# Side-chain replacements in a nanobody against a bacterial cytochrome c domain-containing protein

The target was a bacterial cytochrome c domain-containing protein: MSGIQWPRVKQILDGAMERWKTEHGRDAKMRGAHEGRISWNTKEDLATSSPYDKVLIDPDKVGNGRSAETNLIRILRGPIGGYRRMPSGGPYLTREEIEEIATWIDAGMPD

The starting nanobody, numbered sequentially rather than by an antibody scheme, was: DVQLQASGGGSVQAGGSLRLSCVASQNVFRYALTGWYRQVPGSQRERVALIGKSGAKHAGSVEGRFTISRDNAKNSIYLQMNNLKPEDSAVYYCRAFAARNYWGQGTQVTVSS

Folding the sequences together gives this model.
Amino acid sequence: MSGIQWPRVKQILDGAMERWKTEHGRDAKMRGAHEGRISWNTKEDLATSSPYDKVLIDPDKVGNGRSAETNLIRILRGPIGGYRRMPSGGPYLTREEIEEIATWIDAGMPD
Amino acid sequence: DVQLQASGGGSVQAGGSLRLSCVASQNVFRYALTGWYRQVPGSQRERVALIGKSGAKHAGSVEGRFTISRDNAKNSIYLQMNNLKPEDSAVYYCRAFAARNYWGQGTQVTVSS
């Protein structure tokens, strides 16, 4: 767990996308509708995402043990205020995959 | 490396206005989550406003009085502060958050009653 870096986080998210495509035969629904899309081609894409006008990774929750309060971790674990758990309809990330991402955020999102 | 330079602070009477500026040494505001924070000595910094791709958000205590804005051509963000109150007195810091986290050095705002 210690030493989790961006390439591993990207690998986890890419893997979730591939599992979702296999299950549904289409693109994953981790992107929002029209204007609220989530992208993670780069760390900057993920870090600056604001789907549906909600900051995905609140800068004030990074590097301080508060990763579970970010909208990213929350929506990976369950629905938020009318938005479905991501990826919509599953398959979902495993507990271990989500914890790796949370650990990475708590470590300050290292490269 | 990105450097942020905050300016525009000063002393003003209650009810007055100030406009804070923050200039970046590189094109960071084009893509970063950016904002203004303020701090009274002995307290934690508090977020006043945040602006990103999907727009701006302001803290409830300043909603309707303060407006964050961005000018990507000038590598700058601003905080227009209207109807200032003594409780707005603080050091104001700009911040840019993306792959890295950058802070300006701060600019003092003092509002006298």
């Amino acid at each position: 767990m210690s030493g989790i870096q961006w390439p591993r986080v990207k690998q986890i998210l890419d893997g979730a996308m591939e599992r979702w495509k296999t299950e549904h035969g289409r693109d994953a629904k981790m992107r929002g509708a029209h204007e609220g899309r989530i992208s993670w081609n780069t760390k900057e894409d993920l870090a600056t995402s604001s789907p549906y006008d909600k900051v995905l990774i609140d800068p004030d929750k990074v590097g301080n043990g508060r990763s579970a309060e970010t909208n990213l971790i929350r929506i990976l674990r369950g629905p938020i205020g009318g938005y479905r758990r991501m990826p919509s309809g599953g398959p979902y990330l495993t507990r271990e995959e989500i914890e790796e991402i949370a650990t990475w955020i708590d470590a300050g999102m290292p490269d | 490396d990105v450097q942020l330079q905050a300016s525009g602070g000063g002393s003003v009477q209650a009810g007055g206005s100030l406009r804070l500026s923050c200039v970046a040494s590189q094109n960071v505001f084009r893509y970063a989550l950016t904002g203004w924070y303020r701090q009274v000595p002995g307290s934690q910094r508090e977020r006043v406003a945040l602006i990103g791709k999907s727009g701006a958000k302001h803290a409830g205590s300043v909603e309707g009085r303060f407006t964050i804005s961005r000018d990507n051509a000038k590598n700058s963000i601003y905080l227009q502060m209207n109807n200032l109150k003594p409780e707005d007195s603080a050091v104001y810091y700009c911040r840019a958050f993306a792959a890295r986290n950058y802070w300006g050095q701060g600019t003092q705002v003092t509002v006298s009653s």

No binding measurements entered this work, and every structure and effect described is a prediction.

## CDR1 and the flanking loops

The first candidate, S54Y/F97Y, altered two binder loops. In CDR2, S54 had hydrogen-bonded to target S50 and rested against D53, while F97 in CDR3 had lain on target P59, V62 and M109. Predicted affinity was far lower than for the starting design, which remained the baseline. No reliable pose emerged, so the loss could not be assigned to either tyrosine.

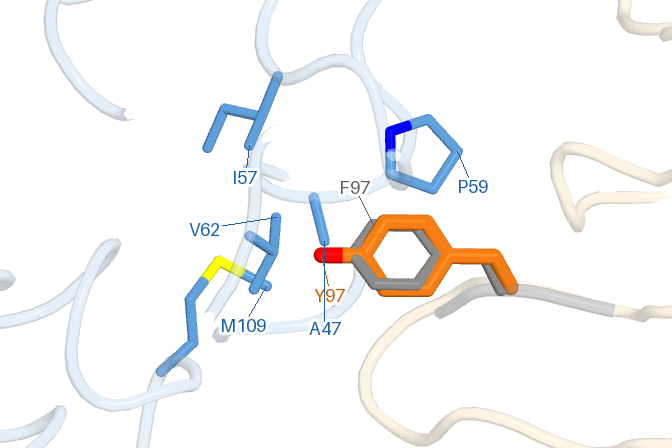
Binder F97Y near target P59, V62 and M109, with the old side chain gray, the new one orange and target residues blue. In every panel, a dashed line is a polar contact in that particular model; the text counts only contacts that most of the models share.

Y31R/R100Y replaced a CDR1 tyrosine that touched target E44 and a CDR3 arginine with no steady partner. Predicted binding improved, and this candidate became the baseline. R31 formed salt bridges with target E44 and D45, while Y100 lay against target D111 and hydrogen-bonded to it. Either way of engaging the acidic surface could have supplied the gain.

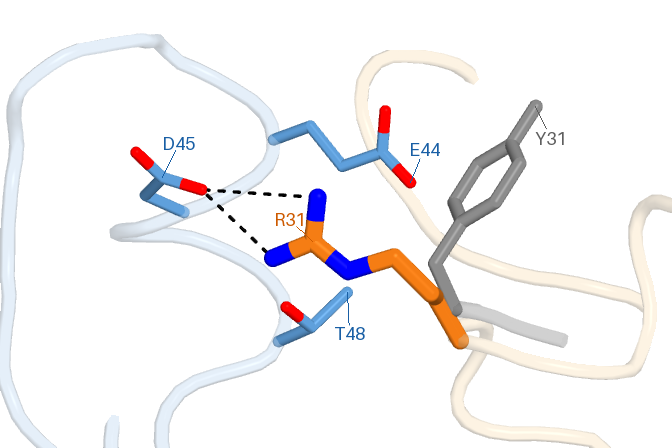
Binder Y31R beside target E44, D45 and T48.

L33V shortened a CDR1 side chain resting on target V55 and P59. Checked in silico, it looked neutral and was not kept. Valine reached both partners and binder F97 gained contact with target I57, suggesting that a smaller aliphatic residue sufficed.

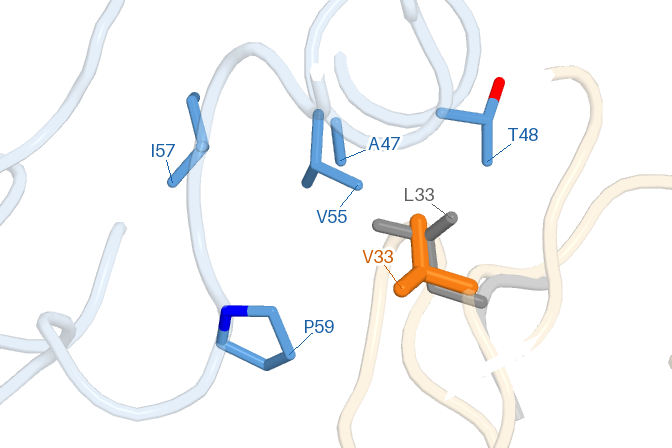
Binder L33V near target V55, I57 and P59.

## CDR3 and the neighbouring CDR2 residues

R95L/F97W changed two CDR3 residues. R95 had formed a salt bridge with target D60 and a hydrogen bond to the backbone of P59, and F97 had covered target P59, V62 and M109. The pair was predicted to compromise affinity severely and was dropped. The complex could not be modelled with confidence. Leucine can make neither polar bond, and tryptophan may have been too bulky, but these effects were not separated.

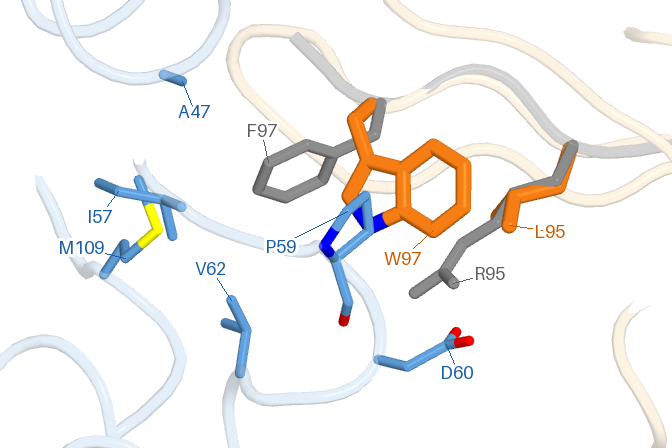
Binder R95L/F97W, overlaid on the baseline pose, near target P59, D60, V62 and M109.

In K57W/A99D, the CDR2 lysine had only grazed target D53, whereas the CDR3 alanine had touched target E44 and hydrogen-bonded through its backbone to K43. Predicted affinity was far lower than for the baseline, which was retained. No dependable pose was found. Aspartate may have been repelled by target E44 and D111, although the tryptophan could also have contributed.

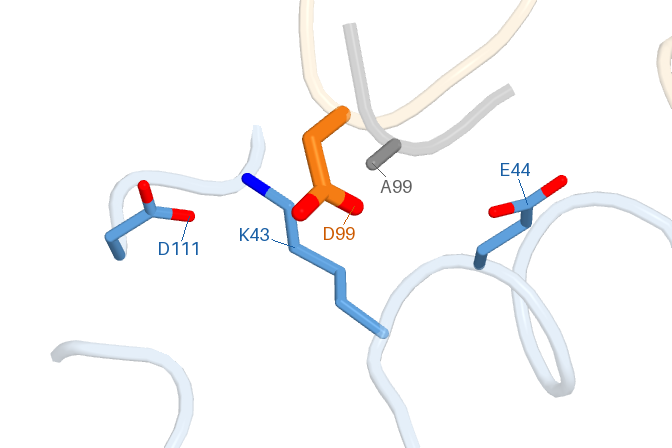
Binder A99D, overlaid on the baseline pose, near target K43, E44 and D111.

L50Y enlarged a CDR2 residue that scarcely reached target V55. Modelled binding remained comparable, and leucine stayed. The tyrosine was equally peripheral and binder L33 lost its contact with target V55, so the ring apparently added nothing useful.

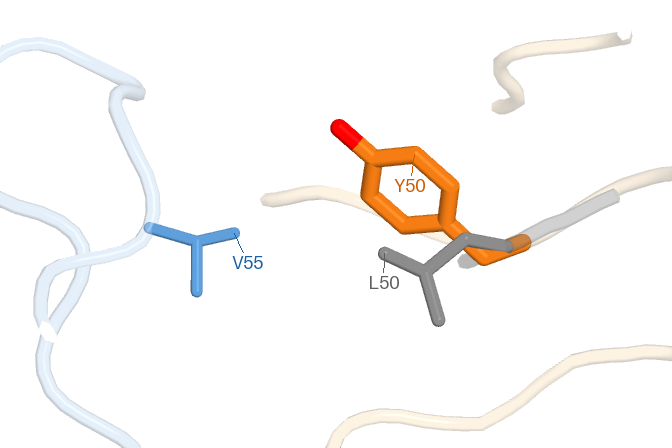
Binder L50Y beside target V55.

A98N placed an amide on a CDR3 residue lying against target E44. In silico it looked like an upgrade, and it joined the baseline. N98 still touched E44, while binder A99 newly packed against target K43, and Y100 against both K43 and E44. Binder R31 lost target E44, and F97 lost target V62. The benefit probably came from a resettling of CDR3 against the target helix, since asparagine showed no new bond of its own.

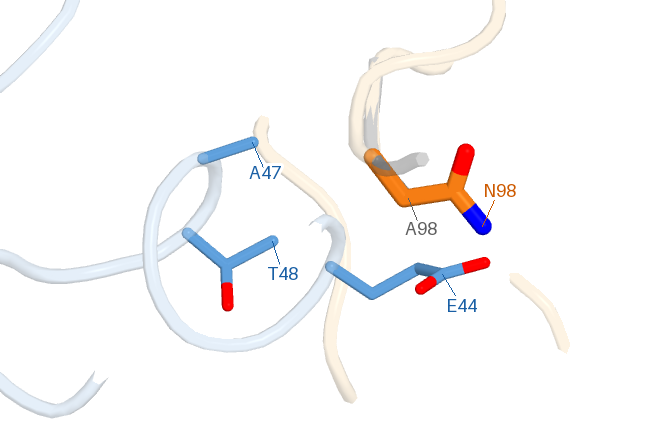
Binder A98N near target E44, A47 and T48.

## The hydrophobic patch around target P59

F97Y, now alone, added a hydroxyl to the binder ring resting on target P59. It was predicted to compromise affinity and was set aside. Tyrosine kept that contact, binder L33 reached target T48, and S54 bonded to target S50. However, binder R95 no longer packed against target P59, nor Y100 against K43 and E44. The hydroxyl may have suited this nonpolar site poorly and displaced the loop.

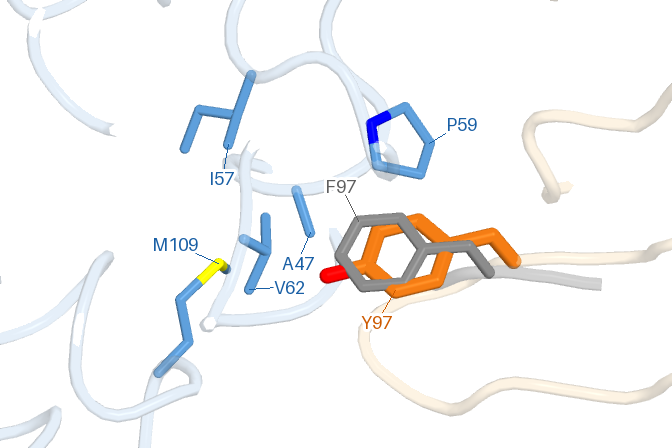
Binder F97Y among target A47, I57, P59, V62 and M109.

S54R/F97S replaced the binder serine beside target D53 and the ring on target P59. Predicted affinity fell far below that of the baseline, which stood. No credible arrangement of the complex emerged. Losing the ring's hydrophobic surface was a plausible cause, though the arginine's effect remained unknown.

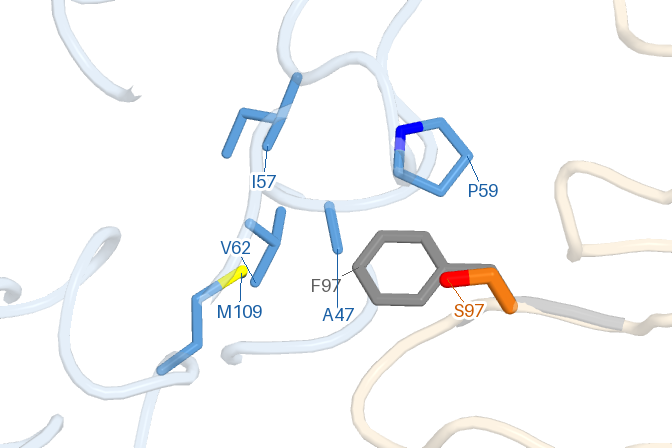
Binder F97S, overlaid on the baseline pose, near target I57, P59 and M109.

L33Y/F97Y put tyrosines at binder positions that touched target V55 and P59, respectively. Predicted binding deteriorated, and neither was kept. Y33 contacted target T48, V55 and P59 and hydrogen-bonded to the backbone of S49, while Y97 stayed on P59. The added contacts apparently failed to offset F97Y, which had been unfavorable alone.

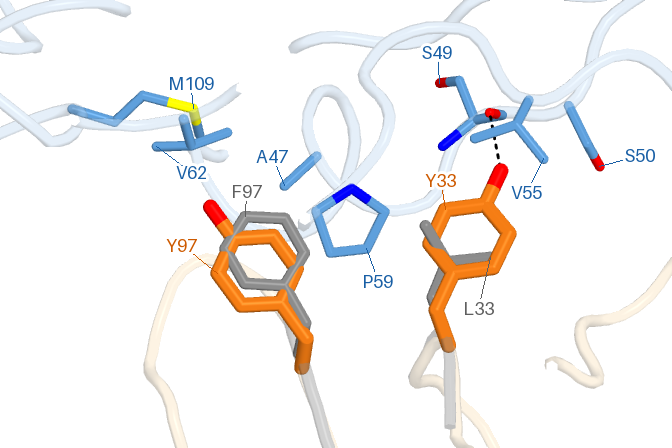
Binder L33Y/F97Y near target S49, V55, P59 and M109.

L50Y was then examined on the baseline containing N98, where the leucine still only brushed target V55. The computed result was essentially unchanged, and the replacement was not adopted. Tyrosine made the same marginal contact, consistent with a position at the rim of the interface.

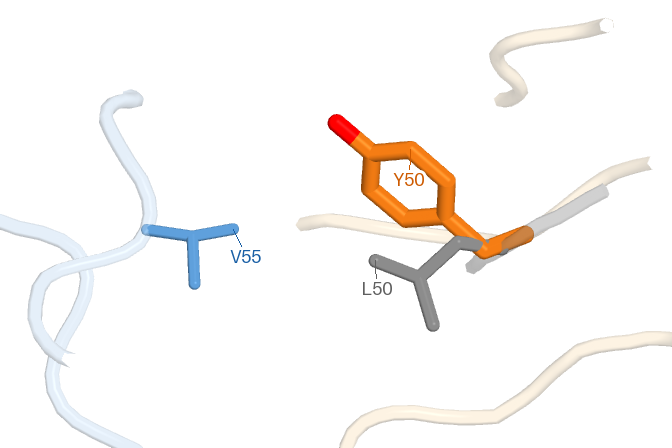
Binder L50Y next to target V55.

## The target helix and adjoining loops

R31F/A99G removed a CDR1 arginine paired with target D45 and trimmed the CDR3 alanine lying against target K43. The pair was predicted to boost affinity and became the baseline. F31 only skimmed target T48, while the backbone of G99 hydrogen-bonded to target K43. Glycine may have eased the loop's approach, but neither replacement was tested alone. The salt bridge was evidently dispensable in this setting.

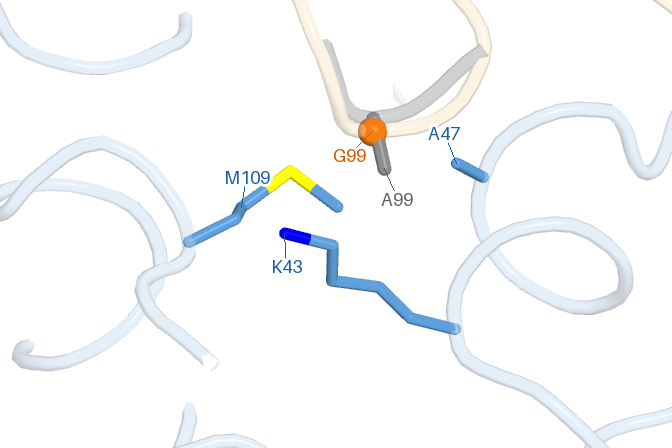
Binder A99G near target K43, A47 and M109.

F97M/Y100M exchanged two CDR3 rings for flexible chains. F97 had touched target P59 and M109, and Y100 had lain across target K43, E44 and D111, hydrogen-bonding to the last. Predicted affinity was far lower, so both rings stayed. The candidate had no trustworthy pose. Methionine probably could not reproduce the flat packing surface at one or both sites.

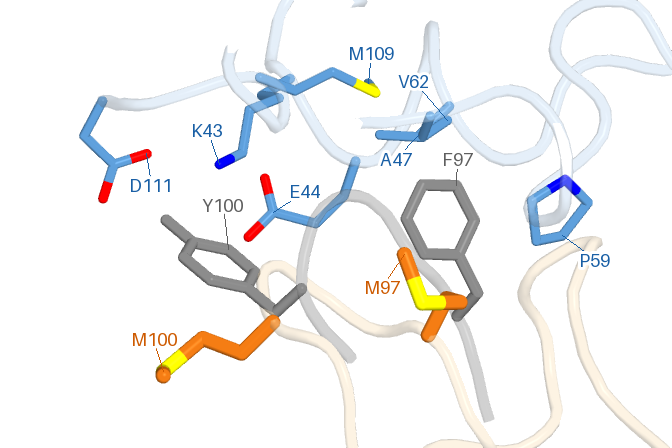
Binder F97M/Y100M, overlaid on the baseline pose, near target K43, P59, M109 and D111.

S54T added a methyl group to the CDR2 serine adjoining target D53. Modelled binding remained comparable, and serine was retained. Threonine hydrogen-bonded to D53, but such a bond may gain little when it merely replaces bonds to water.

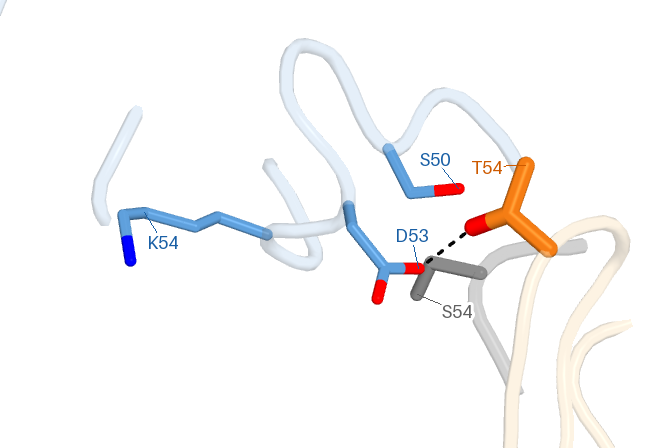
Binder S54T near target S50, D53 and K54.

F97I substituted a branched aliphatic chain for the binder ring on target P59 and M109. In silico it looked like a severe downgrade and was rejected. No convincing pose remained. Because the replacement stood alone, it suggested that this site needed phenylalanine's shape and reach as well as its hydrophobicity.

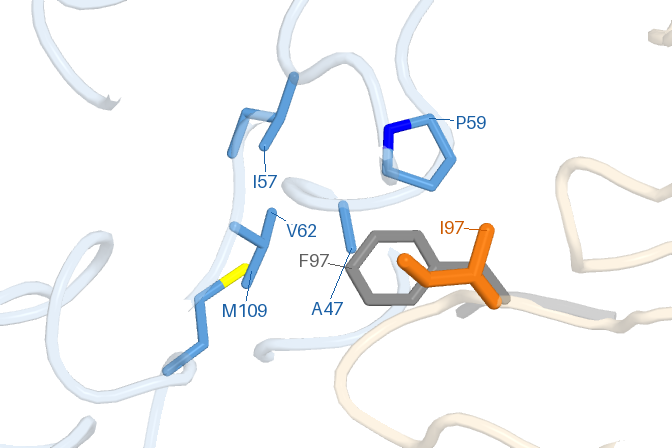
Binder F97I, overlaid on the baseline pose, near target P59, V62 and M109.

F31D/L33V altered CDR1, where F31 had grazed target T48 and L33 had rested on target V55 and P59. The pair was predicted to leave affinity about the same and was not carried forward. V33 kept both partners, binder D31 and K53 packed against target T48, and S54 bonded to the backbone of target D53. Position 31 therefore seemed tolerant of very different chemistry.

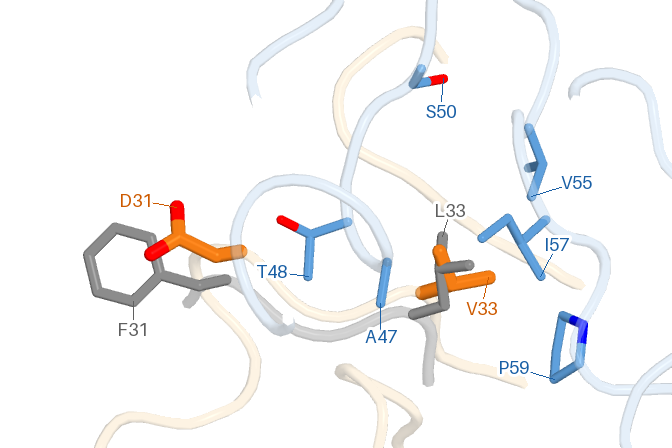
Binder F31D/L33V near target T48, V55 and P59.

S54E/N98G replaced the binder serine beside target D53 and the asparagine against target E44. Predicted affinity was far lower than for the baseline, which was kept. The binder could not be placed reliably. Repulsion between glutamate and target D53 was one possible cause, and excess flexibility from adjacent glycines in CDR3 was another.

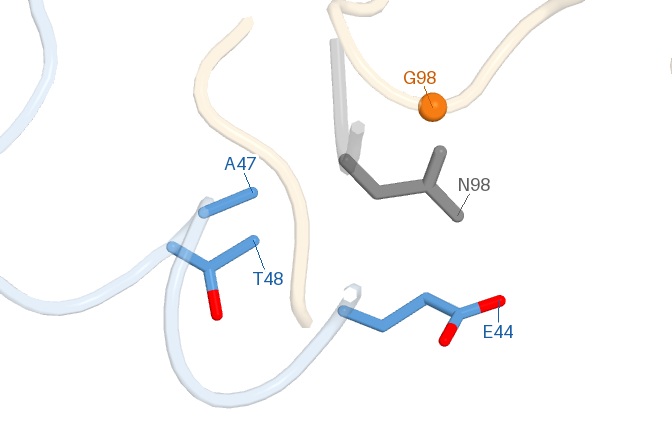
Binder N98G, overlaid on the baseline pose, near target E44, A47 and T48.

## The interface as a whole

The best design carried Y31F/A98N/A99G/R100Y and was predicted to bind far better than the starting nanobody: DVQLQASGGGSVQAGGSLRLSCVASQNVFRFALTGWYRQVPGSQRERVALIGKSGAKHAGSVEGRFTISRDNAKNSIYLQMNNLKPEDSAVYYCRAFNGYNYWGQGTQVTVSS

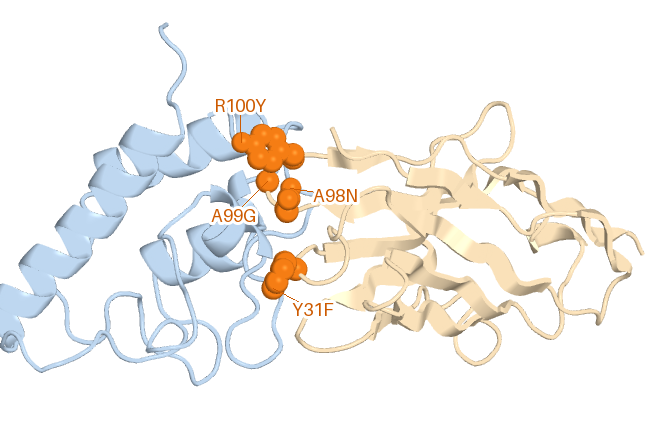
The final complex, with the target pale blue, the binder pale orange and side chains that differ from the start as orange spheres.

The predictions favored a nonpolar center flanked by polar anchors. Binder F97 covered target P59 and M109, and every candidate that replaced it fared worse, including those with tyrosine or isoleucine alone. Beside it, leucine or valine at binder position 33 served for target V55 and P59. Binder R95 and framework R47 formed salt bridges with target D60, R47 also paired with D58, and framework Y37 hydrogen-bonded to D60. These anchors appeared worth preserving, although none was varied alone.

Along target K43, E44 and D111, the preferred CDR3 had asparagine at 98, a small residue at 99 with its backbone free to hydrogen-bond, and tyrosine at 100. Only the benefit of N98 was isolated. Binder positions 31 and 50 were more permissive, and 54 accepted serine or threonine. The predictions argued most clearly against disturbing F97. From paired replacements only, they also discouraged bulky or charged residues at binder position 54, glycine at 98, an acid at 99, and the removal of R95 or Y100.